The starting design is a 94-residue helical minibinder aimed at a VapC family toxin from a type II toxin-antitoxin system of Acidobacteriota. Every structure and binding effect described here is computed, and none is measured.

Target sequence: MNLLIDTDVLSFTYKKDSRSTLYESYLKENFLIISFMTLAELNLWTLRNNWGEKRKNNLAEFLKDYLVIYADEKLCEIWAEIKSDAHRKGRPIETADAWVAAVALMFNIPLVTNNRKHFENVGNLQIISEA

Starting binder: MKSLAERALEQYEEDVEEIAELLGIDLDDVYDLPQYLVDNAPDGSWRDIQKELRERFEDFGVPPRLYDRAMQLLFYIYHAYQNGRRRRRWRRRR

In silico complex, binder last:
């Protein structure tokens, strides 16, 4: 099946953080998707840590296992609905998290995240979390 | 009466037509390509599917600046098949 992987889980896997073992079975048995927002966060991380070209190329190679979903008009509409609903409920969602949630809702696929609390109030979102 | 799969696919009909235009191919060939690649993917990763699709985009003459858009539109078609899953395929009415 297709699973959307949040930035934190992706980072555990890339860095071989001990927490990655909690998600290993999900990542091995399924087709993996990330949002463009995750790609943006990873690019920011490489800049903040002054990565050279070799390290950036290693990350790019690792990311080839993932299908990246970019924003389009349909995704923008879903994002806006998520932000509006969260605001109306008095539980605003971070802009980056709303893009990740929008991809999951657009395709009706589960989100794998170690940060369940950031997403738990998004309606109709299926969350897989070992946190 | 239309099947659940046919209704799901109509939701993405504009995307399908756009892909056919981008690839310069018959509309019917667009419906077959994503499912064929999924059925024949070695060991089930997007890496191999994306590599094969890029090679086909080159063979079909898709401009390289459009590869990511074409890839995403083909995923929309694949997703429509997944949402309307039946043992019969949409292309069988053609």
């Amino acid at each position: 099946m297709n699973l959307l992987i949040d930035t934190d889980v992706l980072s555990f896997t890339y860095k071989k953080d001990s927490r990655s073992t909690l998600y290993e079975s999900y990542l091995k048995e399924n087709f993996l998707i990330i949002s463009f927002m995750t790609l943006a966060e990873l690019n920011l991380w490489t800049l903040r840590n002054n990565w050279g070209e070799k390290r950036k190329n290693n990350l790019a190679e690792f990311l080839k296992d993932y299908l990246v979903i970019y924003a389009d008009e349909k995704l923008c509409e879903i994002w806006a609905e998520i932000k509006s609903d969260a605001h109306r409920k008095g539980r605003p969602i971070e802009t980056a998290d709303a893009w990740v949630a929008a991809v999951a809702l657009m395709f009706n696929i589960p989100l794998v995240t170690n940060n369940r609390k950031h997403f738990e109030n998004v309606g109709n979102l299926q969350i897989i979390s070992e946190a | 009466m239309k099947s659940l799969a046919e209704r799901a696919l109509e939701q993405y009909e504009e995307d399908v037509e756009e892909i056919a235009e981008l690839l310069g191919i018959d509309l019917d060939d667009v419906y077959d390509l994503p499912q064929y690649l999924v059925d024949n993917a070695p060991d089930g990763s997007w890496r191999d599917i994306q590599k094969e699709l890029r090679e086909r985009f080159e063979d079909f003459g898709v401009p390289p600046r459009l590869y990511d858009r074409a890839m995403q539109l083909l995923f929309y078609i694949y997703h429509a098949y997944q949402n309307g899953r039946r043992r019969r395929r949409w292309r069988r009415r053609r």

The binder sits on the target mainly through its third and fourth helices. On helix 3, Trp46 lies against the target's Phe31, Leu32 and Leu67, Arg47 forms salt bridges with its Glu61 and Asp65, and Gln50 hydrogen-bonds to its backbone. On helix 4, Phe75, Tyr76 and His79 gather around the target's Phe107, while Asp68 and Gln72 meet its Tyr70. All swaps are in the binder. Each variant is compared with the working design, meaning the best so far.

What happens when the starting design receives L22E, P64E, D68Q and H79F?

Result: Predicted affinity rises, and this becomes the working design. His79 touched only the target's Phe107, whereas Phe79 also reaches Asn2 and Ile33. A larger, nonpolar ring plausibly suits this mostly greasy patch. Gln68 keeps the contact with the target's Tyr70, and positions 22 and 64 stay off the interface. The binder's Ala8 and Tyr12 also come into contact, so the gain cannot be assigned to one swap.

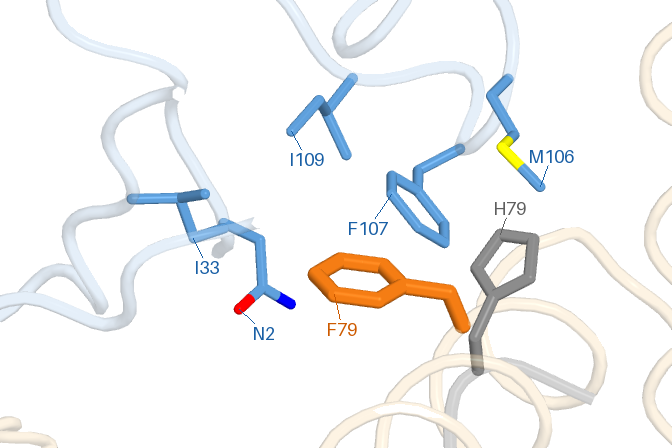
H79F beside target Asn2, Ile33, Phe107 and Ile109, with the old side chain gray, the new one orange and target residues blue. These views use one predicted model apiece and draw its polar contacts as dashes; the discussion ignores those that don't recur across predictions.

How does a variant with L9M, Q11R, Y12W and S45T fare?

Result: Predicted affinity falls sharply, and the binder cannot be placed reliably. Tyr12 had hydrogen-bonded to the target's Asp72 through a hydroxyl that tryptophan lacks. Gln11 lay against the target's Lys74, where arginine could bring repulsion. Both explanations are tentative, especially with Leu9 and Ser45 changing too.

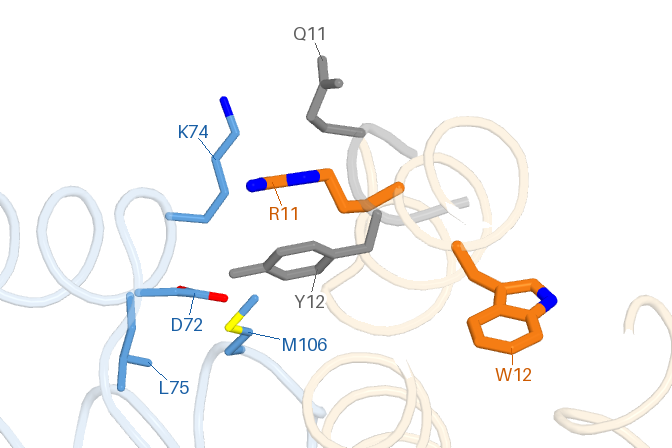
Y12W and Q11R near target Asp72, Lys74 and Met106, with the variant overlaid on the earlier design's pose.

What follows from I49M together with Q72I?

Result: There is a large fall in predicted affinity, with no dependable model of the complex. The binder's Gln72 had hydrogen-bonded to the backbone of the target's Tyr70, which an isoleucine side chain cannot do. Ile49 rested on the target's Phe31, and flexible methionine may fit there less well.

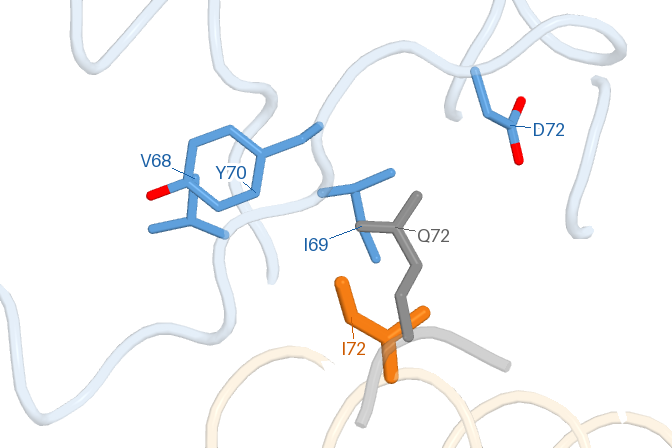
Q72I beside target Ile69, Tyr70 and Asp72.

What do R7L and V38A do?

Result: They send predicted affinity far down and leave the binding position uncertain. Val38, on helix 2, touched the target's Phe31, and the shorter alanine may leave that ring less covered. Arg7 had no lasting contact, though losing its charge could still matter.

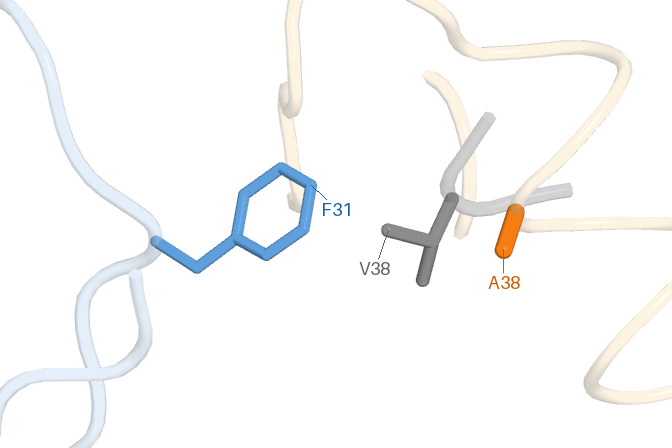
V38A next to target Phe31.

How does the design respond to P42N and F75V?

Result: Predicted affinity rises, so both swaps join the working design. Val75 touches the target's Leu67 just as Phe75 did, suggesting that a small hydrophobic side chain is enough. Loop position 42 stays clear of the target. The binder's Gln72 regains a contact with the target's Ile69, but Tyr12 loses one with Lys74 and Tyr78 a hydrogen bond to Asn2. The contacts offer no clear reason for the gain.

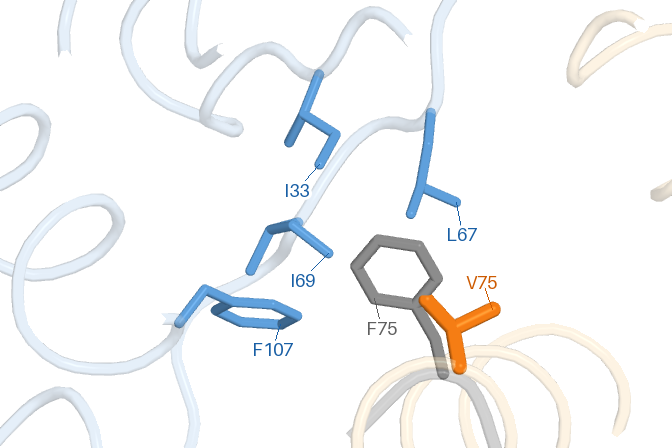
F75V among target Ile33, Leu67, Ile69 and Phe107.

What is the effect of Y12W with R47Y?

Result: Predicted affinity falls. Tyr47 stays against the target's Lys64 and keeps the backbone hydrogen bond there, but it loses arginine's salt bridges to Glu61 and Asp65. A neutral ring is probably a poor match for that acidic pair. Trp12 exchanges contacts with the target's Asp72 and Met106 for one with Lys74. New hydrogen bonds from the binder's Tyr76 and Tyr78 do not make up the difference.

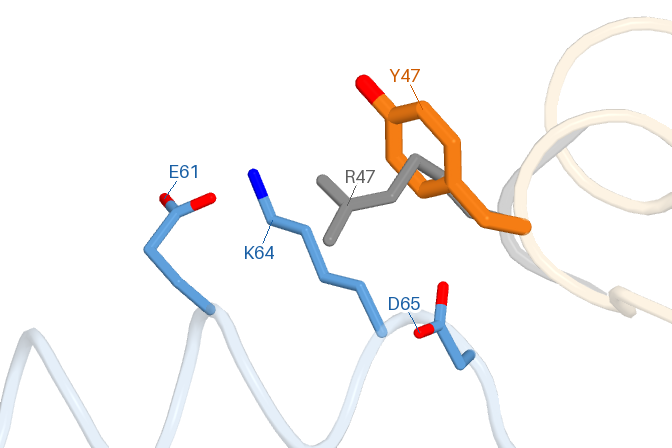
R47Y facing target Glu61, Lys64 and Asp65.

Where do Y12L, W46F, Y76W and F79L leave the design?

Result: Predicted affinity falls steeply, and no trustworthy arrangement emerges. All these positions held aromatic residues in contact with the target. Phe46 and Leu79 offer less surface to the patches around the target's Phe31 and Phe107, while Leu12 and Trp76 give up hydrogen-bonding hydroxyls. Any of these losses could contribute.

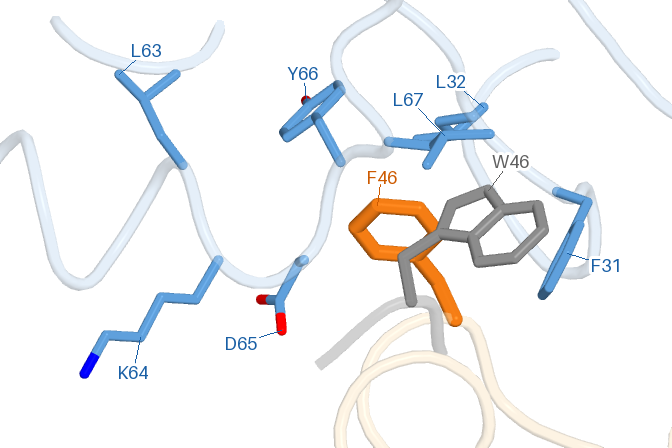
W46F near target Phe31, Leu32 and Leu67, with the variant overlaid on the earlier design's pose.

What comes of combining L4I, W46Y, Q72A and Y76L?

Result: The combination brings a large drop in predicted affinity and an unresolved binding position. The side chains of Ala72 and Leu76 cannot hydrogen-bond to the target's backbone at Tyr70 and Met106 as their predecessors did. Tyr46 is smaller and more polar than tryptophan, and Ile4 reshapes a contact with the target's Ile78 and Glu81. Their separate effects are unknown.

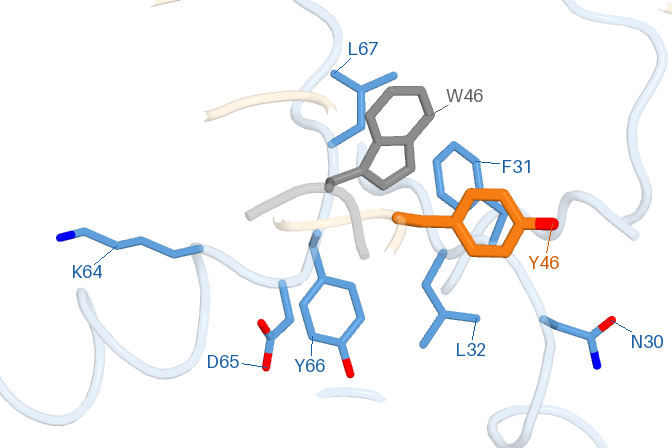
W46Y near target Phe31, Leu32 and Leu67, with the variant superimposed on the earlier design's pose.

How do S45V and R94Q affect the design?

Result: Predicted affinity falls a long way, and the model cannot settle on a placement. Ser45 only grazed the target's Phe31 and Asp65, and the terminal Arg94 had no regular partner, so the contacts explain little. Ser45 sits just before helix 3, where serine often caps a helix, and valine may disturb that role.

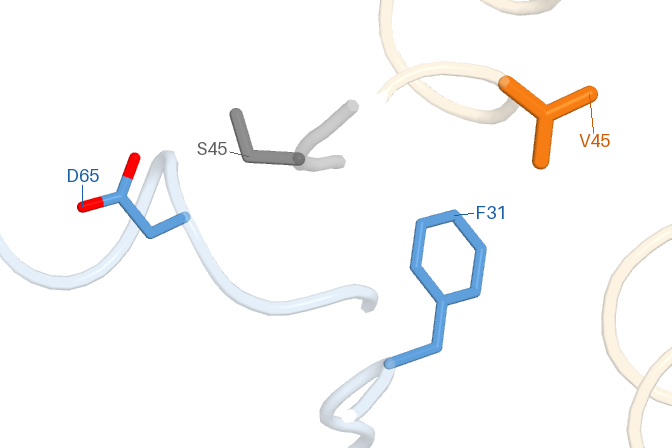
S45V near target Phe31 and Asp65, with the variant overlaid on the earlier design's pose.

What happens with A5L, W46Y, Y76W and F79V?

Result: Again predicted affinity falls sharply, without a credible bound structure. Phe79 spanned the target's Asn2, Ile33, Phe107 and Ile109, a stretch that valine is probably too short to cover. Tyr46 shrinks another major contact, while Leu5 and Trp76 add bulk near the target's Met106.

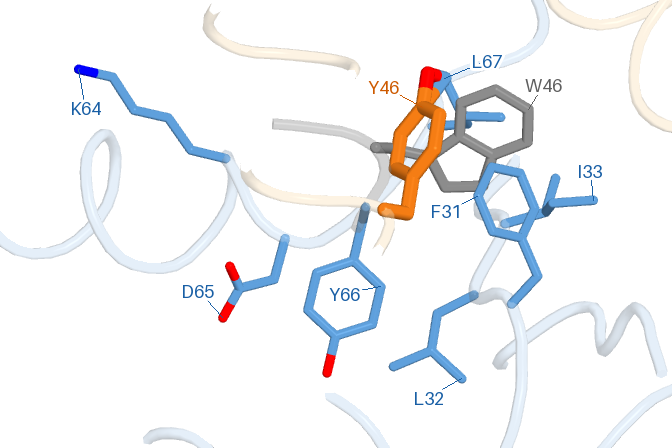
W46Y beside target Phe31, Leu32, Asp65 and Leu67.

How does the set E13Q, A41Q, L74V and Y76T perform?

Result: Predicted affinity ends up far lower. Tyr76 lay against the target's Met106 and Phe107 and hydrogen-bonded to the Met106 backbone, whereas Thr76 merely brushes Phe107. That lost reach is a likely cause, although Gln41 also has less contact with the target's Phe31 than alanine had. The binder's Arg69 loses its salt bridge to the target's Asp72, and positions 13 and 74 remain outside the interface.

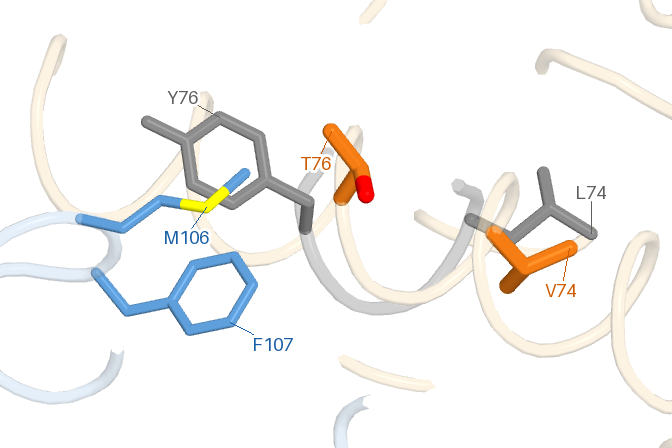
Y76T and L74V with target Met106 and Phe107.

What do A8V, Y12W, S45D and R47N produce?

Result: They produce a steep fall in predicted affinity, and the binder's placement becomes unreliable. Asn47 cannot form salt bridges with the target's Glu61 and Asp65, and Asp45 adds negative charge near that same pair, which may repel it. Val8 and Trp12 also enlarge side chains near the target's Lys74.

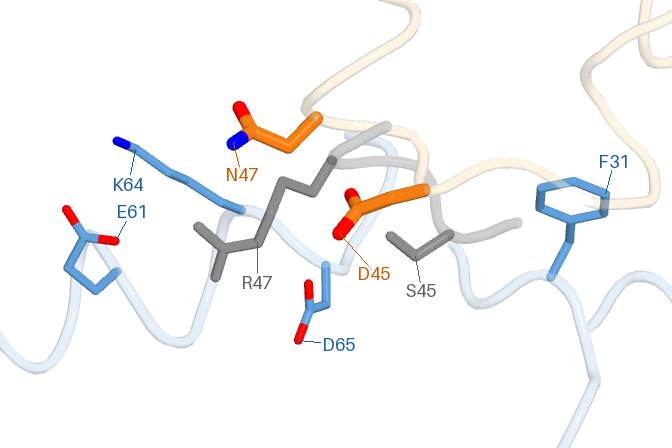
R47N and S45D near target Phe31, Glu61, Lys64 and Asp65.

How does the pair S45R and I49F compare?

Result: Predicted affinity falls heavily. Arg45 touches the target's Asp65 but forms no salt bridge, despite the opposite charges. Phe49 loses the contact that isoleucine made with the target's Phe31, so a larger side chain need not give more contact. That loss, or the removal of the serine ahead of helix 3, may be responsible.

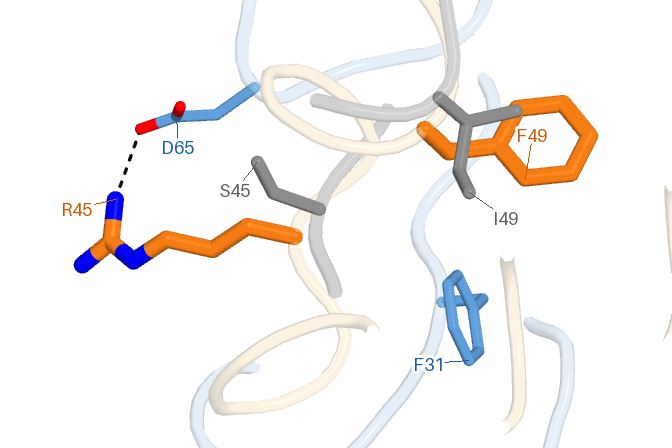
S45R and I49F beside target Phe31 and Asp65.

What is the outcome of R47E with F79Y?

Result: The fall in predicted affinity is large, and no convincing complex appears. Glu47 puts a negative charge where arginine paired with the target's Glu61 and Asp65, so repulsion is a reasonable inference. Tyr79 adds a hydroxyl to a mostly nonpolar patch, which could carry its own cost.

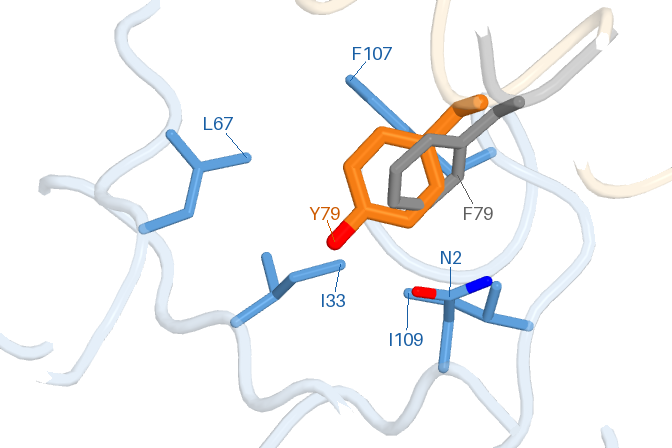
F79Y near target Asn2, Ile33, Phe107 and Ile109, with the variant overlaid on the earlier design's pose.

What changes with G44P and Q50K?

Result: Predicted affinity rises, and the working design takes both swaps. Gly44 hardly met the target's Phe31, but Pro44 rests against Glu29, Asn30 and Phe31 and may stiffen the loop. Gln50 had drifted to a faint contact, while Lys50 hydrogen-bonds to the target's backbone at Lys64 and Tyr66. The binder's Ser45 and Trp46 gain hydrogen bonds to the target's Asp65. Together these seem to outweigh the bonds that the binder's Tyr12 and Arg69 lose with the target's Asp72.

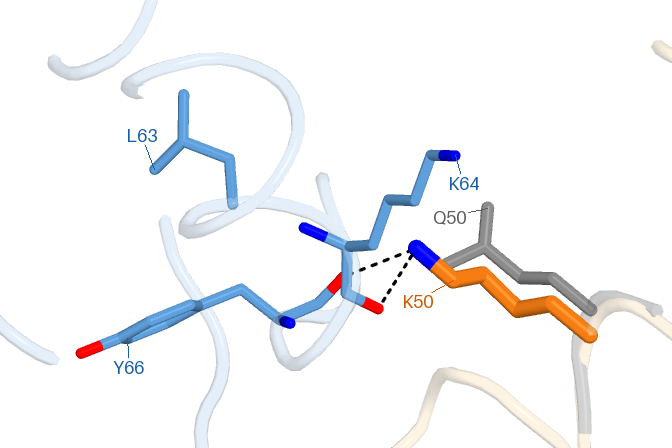
Q50K beside target Leu63, Lys64 and Tyr66.

What do A5P, A8V, Y12F and R47Y do together?

Result: Predicted affinity falls markedly, a large loss accompanied by a shift in how the binder sits. Tyr47 lies by the target's Glu29 and Asn30, having left Glu61, Lys64 and Asp65. Positions 5, 8 and 12 lose touch with the target, and Val38 and Pro44 also shed contacts. The missing salt bridges may contribute, as may a proline distorting helix 1.

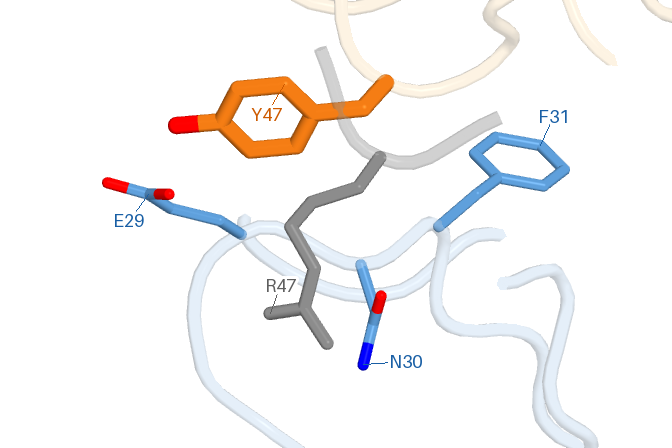
R47Y near target Glu29, Asn30 and Phe31, with the old binder overlaid on the new pose.

How does a variant carrying S3E and Q68N fare?

Result: Predicted affinity is essentially unchanged, and the working design stays as it is. Position 3 is away from the target before and after. The shorter Asn68 gives up only a glancing contact with the target's Tyr70, and the binder's Gln82 gains a hydrogen bond to the target's Asn2. These edge contacts appear to matter little.

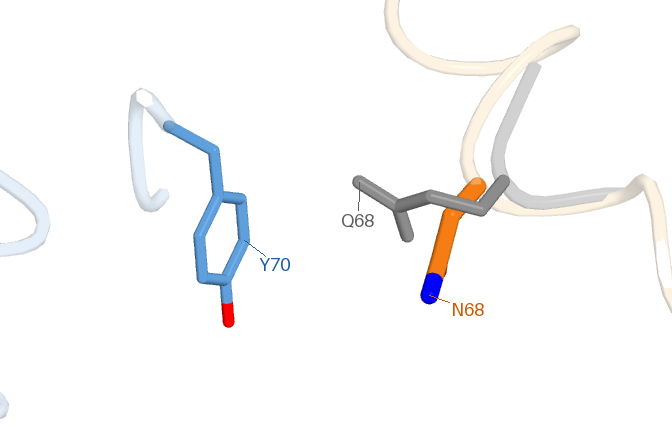
Q68N next to target Tyr70.

The best design overall carries L22E, P42N, G44P, Q50K, P64E, D68Q, F75V and H79F. Its predicted affinity is far above that of the start, and its interface is modelled with confidence.

Final binder: MKSLAERALEQYEEDVEEIAEELGIDLDDVYDLPQYLVDNANDPSWRDIKKELRERFEDFGVPERLYQRAMQLLVYIYFAYQNGRRRRRWRRRR

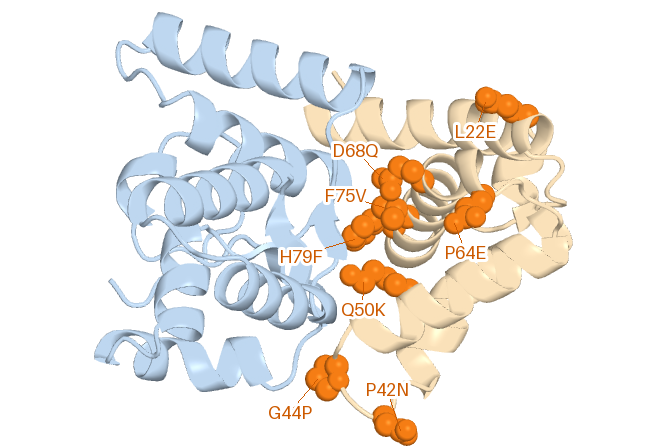
The whole final complex, with the target pale blue, the binder pale orange and side chains that differ from the start shown as orange spheres.

The predictions favor a binder that covers two hydrophobic patches and adds well-placed polar contacts, though the grouped swaps leave each position's share uncertain. Around the target's Phe31 and Leu67, they favor the broad ring of Trp46, with compact nonpolar side chains at 38, 41, 44 and 49. Around its Ile33, Met106 and Phe107, they favor Phe79 and Tyr76, with valine sufficient at 75.

The target's acidic Glu61 and Asp65 are best met by positive Arg47, with small, polar Ser45 alongside. Its exposed backbone at Lys64 and Tyr66 suits a long hydrogen-bond donor such as Lys50. The binder's Gln72 supplies a polar partner near the target's Tyr70 and Asp72, and Tyr12 helps hold helix 1 against its Lys74.

The changes to avoid are those that recur in variants with lower predicted affinity: removing the charge at 47, shrinking the rings at 46 or 79, replacing Tyr12, Ser45 or Tyr76, and making position 72 nonpolar.